The binder covers a surface of an ABM domain-containing protein from Actinomycetota where helices and loops border a patch of β-strand. Nonpolar side chains line this patch, and several arginines stand around it. No binder described here has been made or assayed; all structures and outcomes are computed.

Target: MTVVKINAITVPAGQGPELEARFAARFAQGCMGDVDGFLGYELLRPVAGDTRYFVYTRWESDAAFQAWRTDGREAAHCDSSSPQVGTGADLLEFEAIDLAASPAAAAEG

Starting binder, a 72-residue minibinder: SESDRRATVADVFRITDEVFEEYEREHGAGKKAKAKGRKTRADYDALFADMLMSGYSNEMTVAQVRAWLRSQ

The predicted pose of the binder on its target:
């Protein structure tokens, strides 16, 4: 089942354009097309309702996302003795329901 | 200390810039040509984006963000 992972981030005032430029540079340098199970991403600029940027990603499965995330951490050679203090940003995780193909909406009654 | 606190997005911006500038000082700031294997500003922009895309930096301290960037 396709999943959606969104990192909702509070971007410092005036830094929106710089955030956008860095993500554009990432896209241009070498897309994640080589990453197994990756289906694409978008950077969402807030317009109304919420002031945070959303880094919206789509994956073939949760396992694909977790593998990529774990691989990146290990490649960093991080000497991680990080204290577990509250989260600074919100990673939101969803299953994408295929409304055209899903019988779940009919079964719910 | 600053290095032990959870990194904010503002910290990730700042530290990425600091590590890139440090890299340039160590490898000849102002060099125009991309040397084989030498990192550019765009490489650091990509590392910045990967940290935020994965949510990996959400759980890092300032020290860990800096160490991760230096190790790339």
């Amino acid at each position: 089942m396709t999943v959606v992972k969104i990192n909702a981030i509070t971007v410092p005032a005036g830094q929106g354009p710089e955030l956008e430029a860095r993500f554009a540079a990432r896209f241009a340098q070498g897309c994640m097309g080589d990453v197994d199970g990756f289906l694409g991403y978008e950077l969402l600029r807030p317009v109304a309702g919420d002031t945070r940027y959303f880094v919206y990603t789509r994956w073939e499965s949760d396992a694909a996302f977790q593998a990529w995330r774990t691989d990146g951490r290990e490649a960093a050679h991080c000497d991680s003795s990080s204290p577990q203090v509250g989260t600074g940003a919100d990673l939101l995780e969803f299953e994408a329901i295929d409304l055209a193909a899903s019988p779940a909406a009919a079964a719910e009654g | 200390s600053e290095s032990d606190r959870r990194a904010t997005v503002a910290d990730v911006f700042r530290i990425t810039d600091e590590v890139f500038e440090e890299y340039e000082r160590e490898h000849g700031a102002g060099k125009k040509a991309k040397a084989k294997g030498r990192k550019t500003r765009a490489d650091y922009d990509a590392l910045f984006a990967d940290m935020l895309m994965s949510g990996y930096s959400n759980e890092m301290t300032v020290a860990q963000v800096r160490a991760w960037l230096r190790s790339q």

The binder's first helix lies against the target's I9, L19 and R22. Its second runs past the target's F23 and R26 toward W68, and the following loop reaches the target's R69 and R73. Substitutions are always in the binder, and each trial is compared with the current lead, initially the starting design.

## Trial 1

F48→H + A49→Q + S54→D + Q64→R. F48 rests on the target's L19 and R22, A49 on its F23 and R26, and S54 on its W68 and R69. Q64 grazes the target's C78.

The variant comes out far behind in the prediction, with no reliable binding pose. Putting polar groups against largely nonpolar surface is a plausible cause.

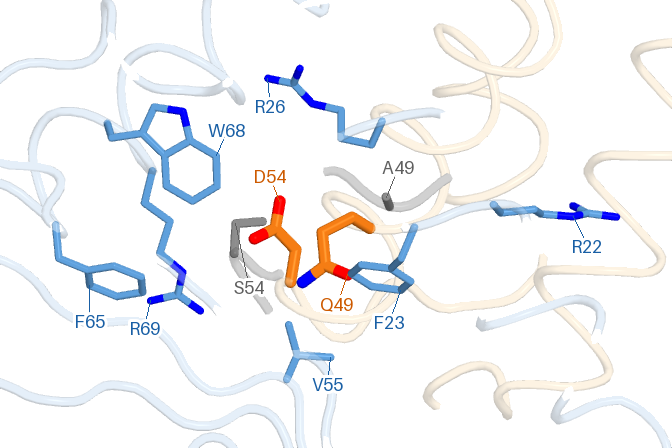
S54→D and A49→Q on the earlier pose near target F23, R26, W68 and R69, with old side chains gray, new ones orange and target residues blue. Throughout, dashed lines are the polar contacts of just the one model drawn; the description keeps to bonds found in a majority of the models.

## Trial 2

V9→N + D45→E + A46→Y + Q72→S. V9 contacts the target's I9 and T10, D45 forms a salt bridge with its R22, A46 meets its R26, and Q72 skims its A75 and A76.

The prediction puts this far behind, and the binder finds no dependable placement. Asparagine may suit the target's I9 poorly, or tyrosine may crowd its R26.

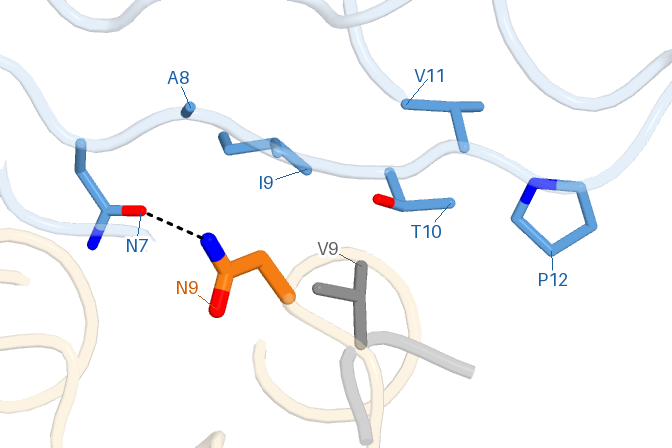
V9→N beside target I9, T10 and P12.

## Trial 3

F13→R + A42→E. F13 lies across the target's Q15, E18, L19 and R22, while A42 only brushes its Q29.

This pair falls far behind in the prediction, leaving the pose uncertain. Arginine would replace a nonpolar ring with a positive charge beside the target's R22, which probably hurts.

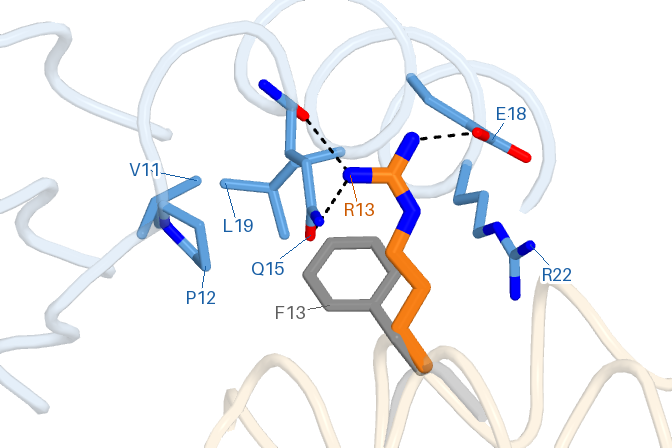
F13→R with target Q15, E18, L19 and R22.

## Trial 4

V9→I + F13→Y + F48→L + S54→Y. V9 touches the target's I9, both phenylalanines touch its L19 and R22, and S54 sits against its W68 and R69.

The result is far behind in the prediction, without a trustworthy complex. Three changes are chemically mild but may spoil a close fit, and tyrosine may be too large for position 54.

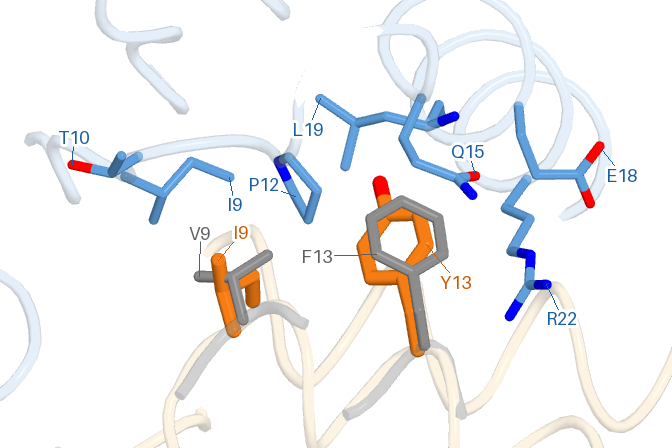
F13→Y and V9→I on the earlier pose, near target I9, L19 and R22.

## Trial 5

R6→Q + A46→I + F48→Y + E59→A. R6 lightly touches the target's loop around Q84, A46 meets its R26, F48 covers its L19 and R22, and E59 pairs with its R69.

In the prediction this lands far behind, and no pose is convincing. Alanine cannot keep the salt bridge, and the added bulk at 46 and 48 may also cost.

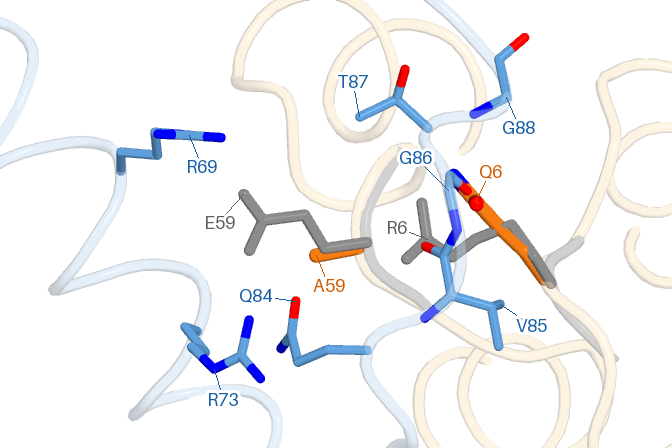
E59→A and R6→Q on the earlier pose, near target R69, R73 and Q84.

## Trial 6

F48→H + L52→V. F48 contacts the target's L19 and R22. L52 leans on the target's F23 and hydrogen-bonds to its N7 through the backbone.

The variant comes out far behind in the prediction, its placement unresolved. Both side chains shrink and one turns polar, which likely leaves the target's L19 and F23 poorly covered.

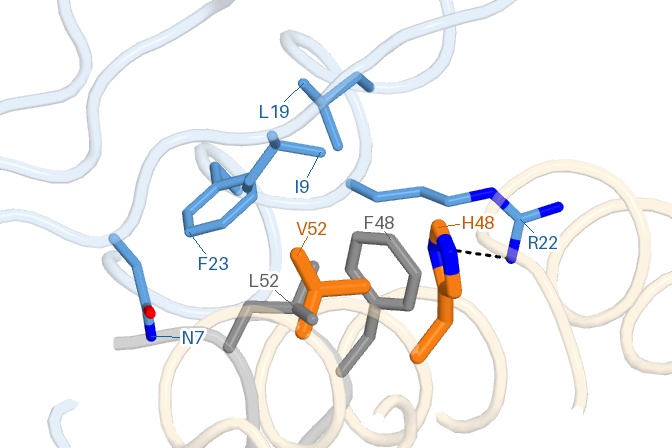
L52→V and F48→H with target N7, L19, R22 and F23.

## Trial 7

D43→K + A46→Q + M53→I + G55→S. M53 reaches among the target's M32, Y41, V55, T57 and W68. A46 meets the target's R26, D43 grazes its Q29, and G55 its N7 and R69.

This comes out behind in the prediction. I53 keeps the target's Y41 and V55 and gains F23 and F38, but loses M32, T57 and W68. Y56 also stops packing against the target's R73. A branched side chain may lack the reach this pocket needs, though the substitution is not isolated.

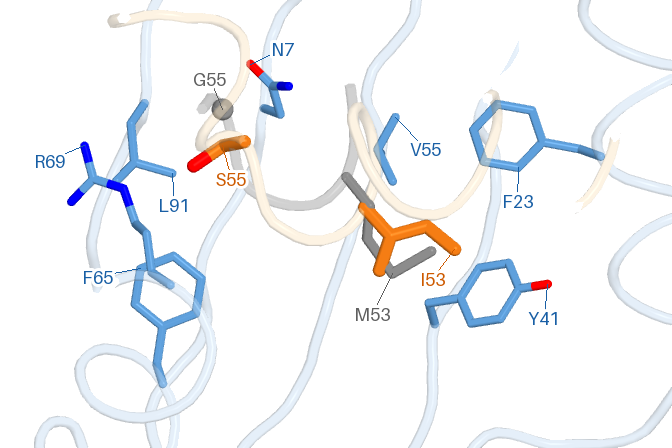
M53→I and G55→S with target N7, F23, Y41, V55 and R69.

## Trial 8

A10→M + D43→A + F48→L + M60→Y. A10 and D43 lightly touch the target's P12 and Q29 respectively. F48 rests on the target's L19 and R22, and M60 on its C78.

The prediction leaves this far behind, with no credible pose. Histidine, leucine and tyrosine at 48 have all accompanied that result, suggesting a close fit for phenylalanine, although other substitutions were always present.

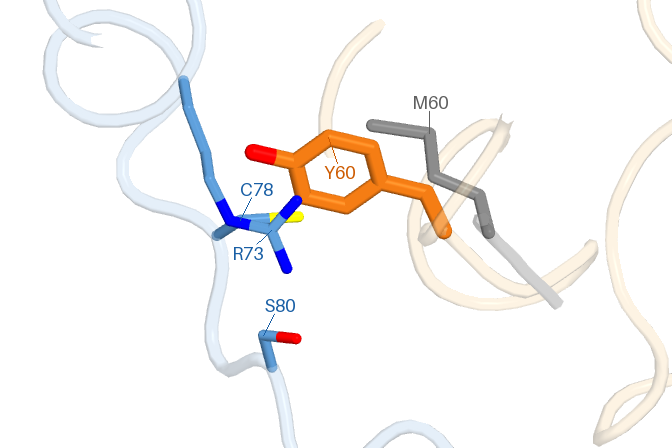
M60→Y on the earlier pose, near target R73, C78 and S80.

## Trial 9

D4→G + D43→E. D4 has no lasting contact with the target, and D43 just reaches its Q29.

The variant comes out about level in the prediction, so the starting design stays the current lead. Both positions remain peripheral, which likely explains the tolerance. Y56 gains packing and a hydrogen bond with the target's R69, to no evident benefit.

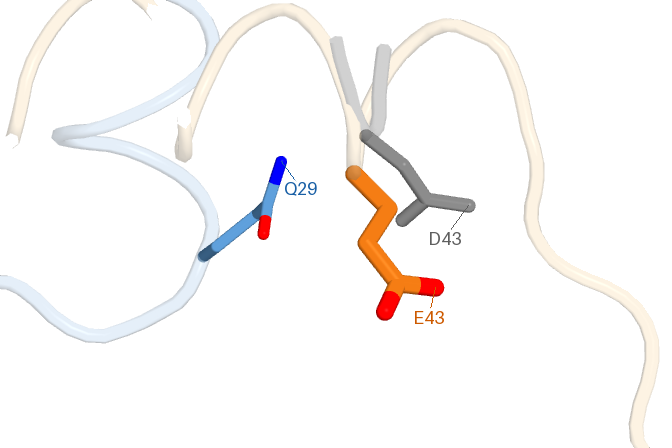
D43→E beside target Q29.

## Trial 10

A49→Y + Y56→W + Q64→H + W68→L. A49 sits against the target's F23 and R26, and Y56 lies on its R73, hydrogen-bonding to that backbone. Q64 skims the target's C78, and the binder's W68 contacts the target's A76.

This set ends far behind in the prediction and yields no reliable complex. Tyrosine may overfill position 49, while tryptophan lacks the hydroxyl of Y56.

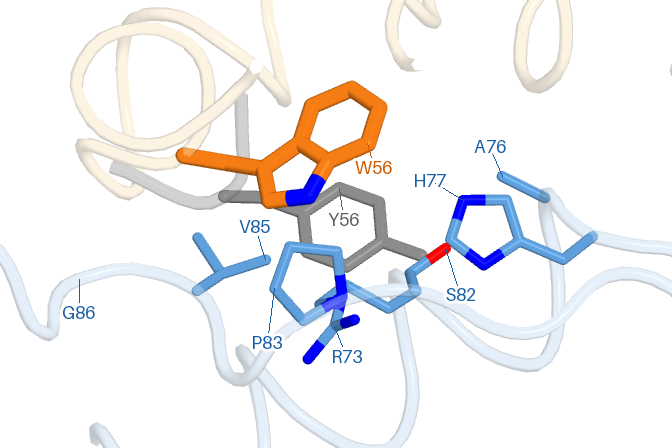
Y56→W with target R73, A76 and P83.

## Trial 11

A46→G + L52→I + S54→A + V62→P. A46 contacts the target's R26, L52 its F23 and N7, and S54 its W68 and R69. V62 makes no steady contact.

The variant comes out ahead in the prediction and becomes the current lead, with all four substitutions carried forward. I52 keeps the old contacts and adds the target's I9. A54 retains the target's W68 and the backbone bond to its R69, G46 eases off its R26, and Y56 engages its R69. Fuller nonpolar packing at 52 may help, but the credit cannot be divided.

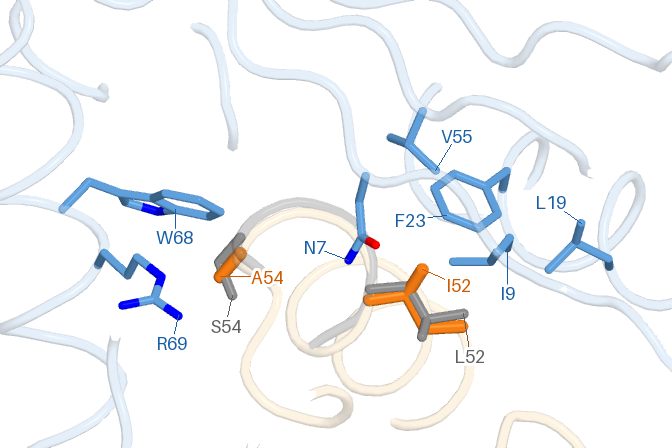
L52→I and S54→A with target I9, F23, W68 and R69.

## Trial 12

F13→M + D45→E + E59→D + Q72→E. F13 spans the target's Q15, E18, L19 and R22, and D45 pairs with that arginine. In the current lead, E59 touches the target's T87 and Q72 grazes its A75.

The prediction places this far behind. M13 keeps the same neighbours, and D59 and E72 find new ones, but E45 loses the salt bridge and R41 loses its own with the target's E18. Weaker charge pairing on this helix may contribute.

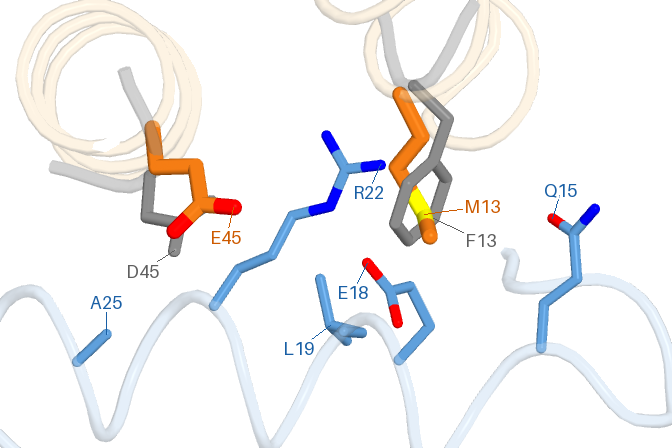
F13→M and D45→E with target E18, L19 and R22.

## Trial 13

F13→Y + D50→E. F13 lies over the target's Q15, E18, L19 and R22, and D50 forms a salt bridge with its R26.

The pair comes out far behind in the prediction. Yet E50 keeps the bridge, and Y13 retains its packing while adding hydrogen bonds to the backbone of the target's Q15 and L19. The contacts do not explain the drop.

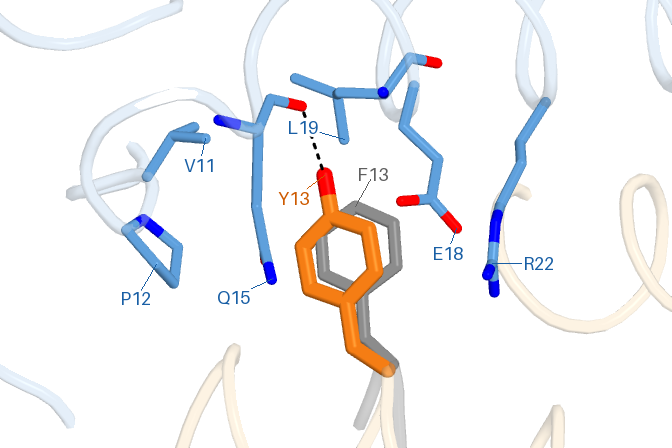
F13→Y with target Q15, E18, L19 and R22.

## Trial 14

D43→N + Q64→N. D43 brushes the target's Q29, and Q64 now rests against its P83.

In the prediction, these leave the variant far behind. The pose moves, N64 has no steady contact, and the binder's W68 loses a hydrogen bond to the backbone of the target's G72. Asparagine may be too short to brace the third helix, though the charge lost at 43 could also matter.

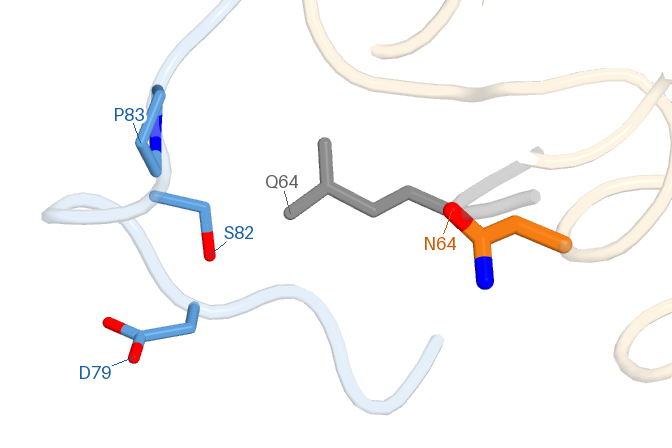
Q64→N near target D79, S82 and P83.

## Trial 15

V9→L + N58→E. V9 contacts the target's I9 and P12, and N58 hydrogen-bonds to its N7.

This falls far behind in the prediction. The binder shifts, L9 trades the target's I9 for its V11, and E58 sits close to its D90. Repulsion between the acids and a poorer fit for leucine are both plausible causes.

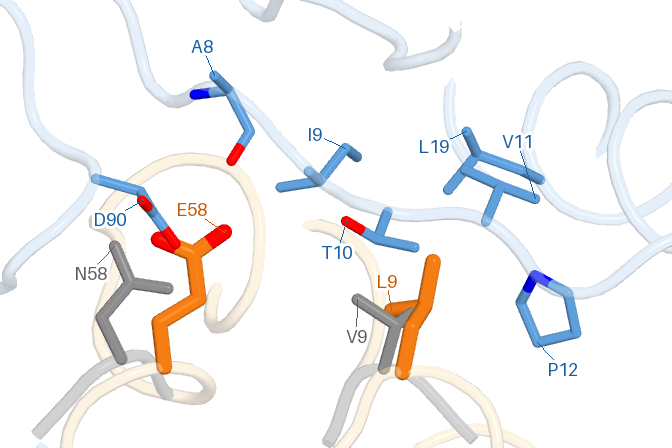
V9→L and N58→E with target I9, V11, P12 and D90.

## Trial 16

F13→Y + A49→G. F13 covers the target's Q15, E18, L19 and R22, while A49 nestles against its F23 and R26.

The variant trails far behind in the prediction. G49 hardly reaches either partner, Y13 loses the target's Q15, and R41 no longer pairs with its E18. The missing methyl may leave a gap, but tyrosine at 13 is also suspect, since every variant carrying it falls far behind.

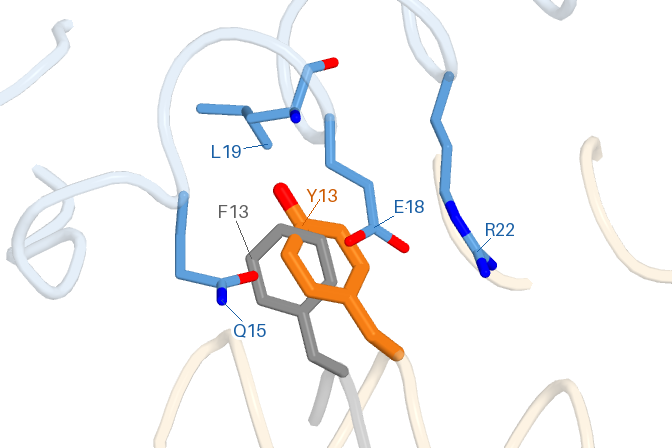
F13→Y beside target E18, L19 and R22.

## Trial 17

R6→A + S57→V. R6 grazes the target's A89, and S57 has no lasting contact.

The pair comes out ahead in the prediction, and both enter the current lead. V57 and N58 now pack against the target's A89, and Q64 bonds to the backbone of its D79, although N58 gives up its bond to the target's N7. Valine may supply a useful nonpolar contact, and removing the arginine may make room for it.

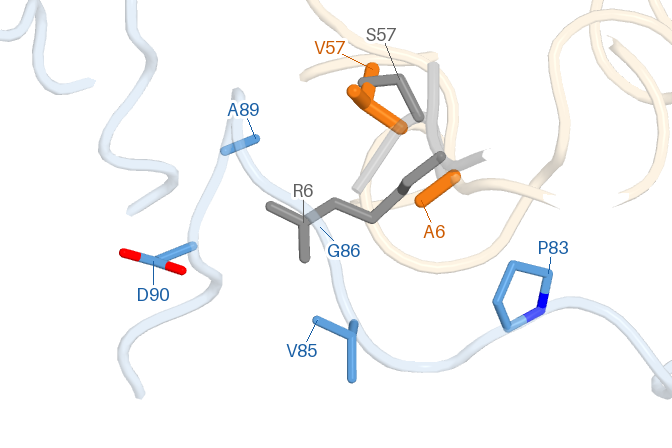
R6→A and S57→V with target P83, V85, G86 and A89.

## Trial 18

A33→K + M51→F. Neither old residue touches the target steadily.

The prediction puts this variant ahead, and it becomes the current lead. The new side chains make no steady target contact either, but N58 gains the target's G86 and Q64 its C78. An effect through the binder's own fold is possible; the contacts leave the cause open.

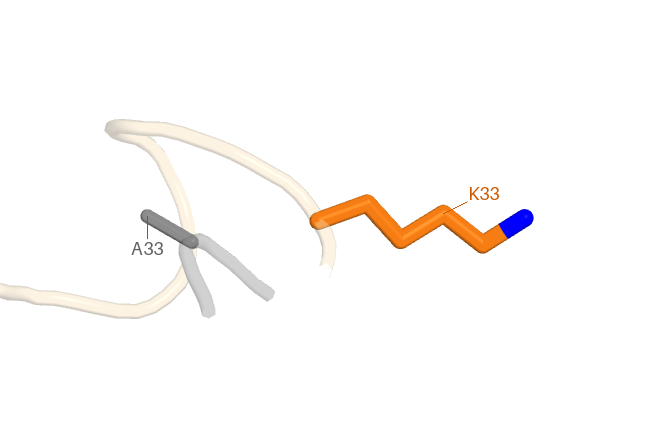
A33→K with the old binder laid onto the new pose and no target residue close enough to draw.

## Trial 19

T16→A + I52→L. T16 skims the target's R22, while I52 contacts its I9 and F23 and bonds to its N7 through the backbone.

This comes out behind in the prediction. L52 loses the target's I9, M53 loses a backbone bond to its N7, and D45 leaves its A25. Together with trial 11, this suggests isoleucine fits better, though T16→A may share the cost.

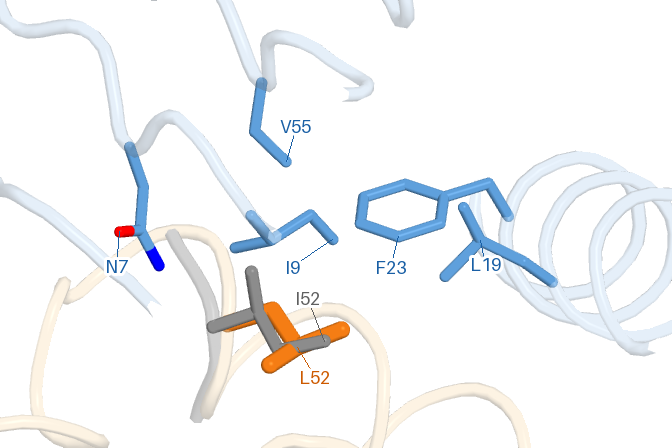
I52→L with target N7, I9 and F23.

## What the predictions favor

The best design is that of trial 18, carrying R6→A + A33→K + A46→G + M51→F + L52→I + S54→A + S57→V + V62→P. It comes out far ahead of the start in the prediction, with a confidently modelled interface.

Final binder: SESDRAATVADVFRITDEVFEEYEREHGAGKKKKAKGRKTRADYDGLFADFIMAGYVNEMTPAQVRAWLRSQ

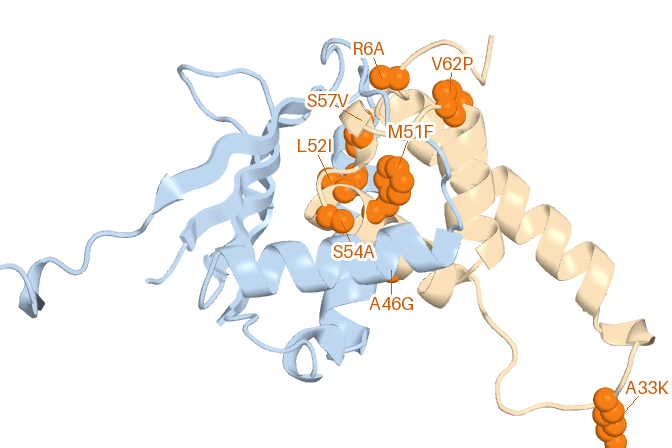
The final complex, with the target pale blue, the binder pale orange and side chains that differ from the start as orange spheres.

Since substitutions always came in groups, preferences at single positions are inferences. The predictions favor a closely fitted nonpolar core: F13 and F48 over the target's L19 and R22, V9 and I52 at its I9, and flexible M53 reaching its Y41, V55, T57 and W68. Alanine suits positions 49 and 54, against the target's F23 and W68 respectively.

Around that core, the favored design answers the target's arginines with acids: D17 and D45 for R22, D50 for R26, and E59 for R69 and R73. It also keeps Y56 against those last two arginines, nonpolar V57 and neutral N58 at the target's A89, and Q64 near its C78.

The predictions argue against replacing either core phenylalanine, even with tyrosine, against bulky or charged residues at 49 and 54, and against an acid at 58, near the target's D90.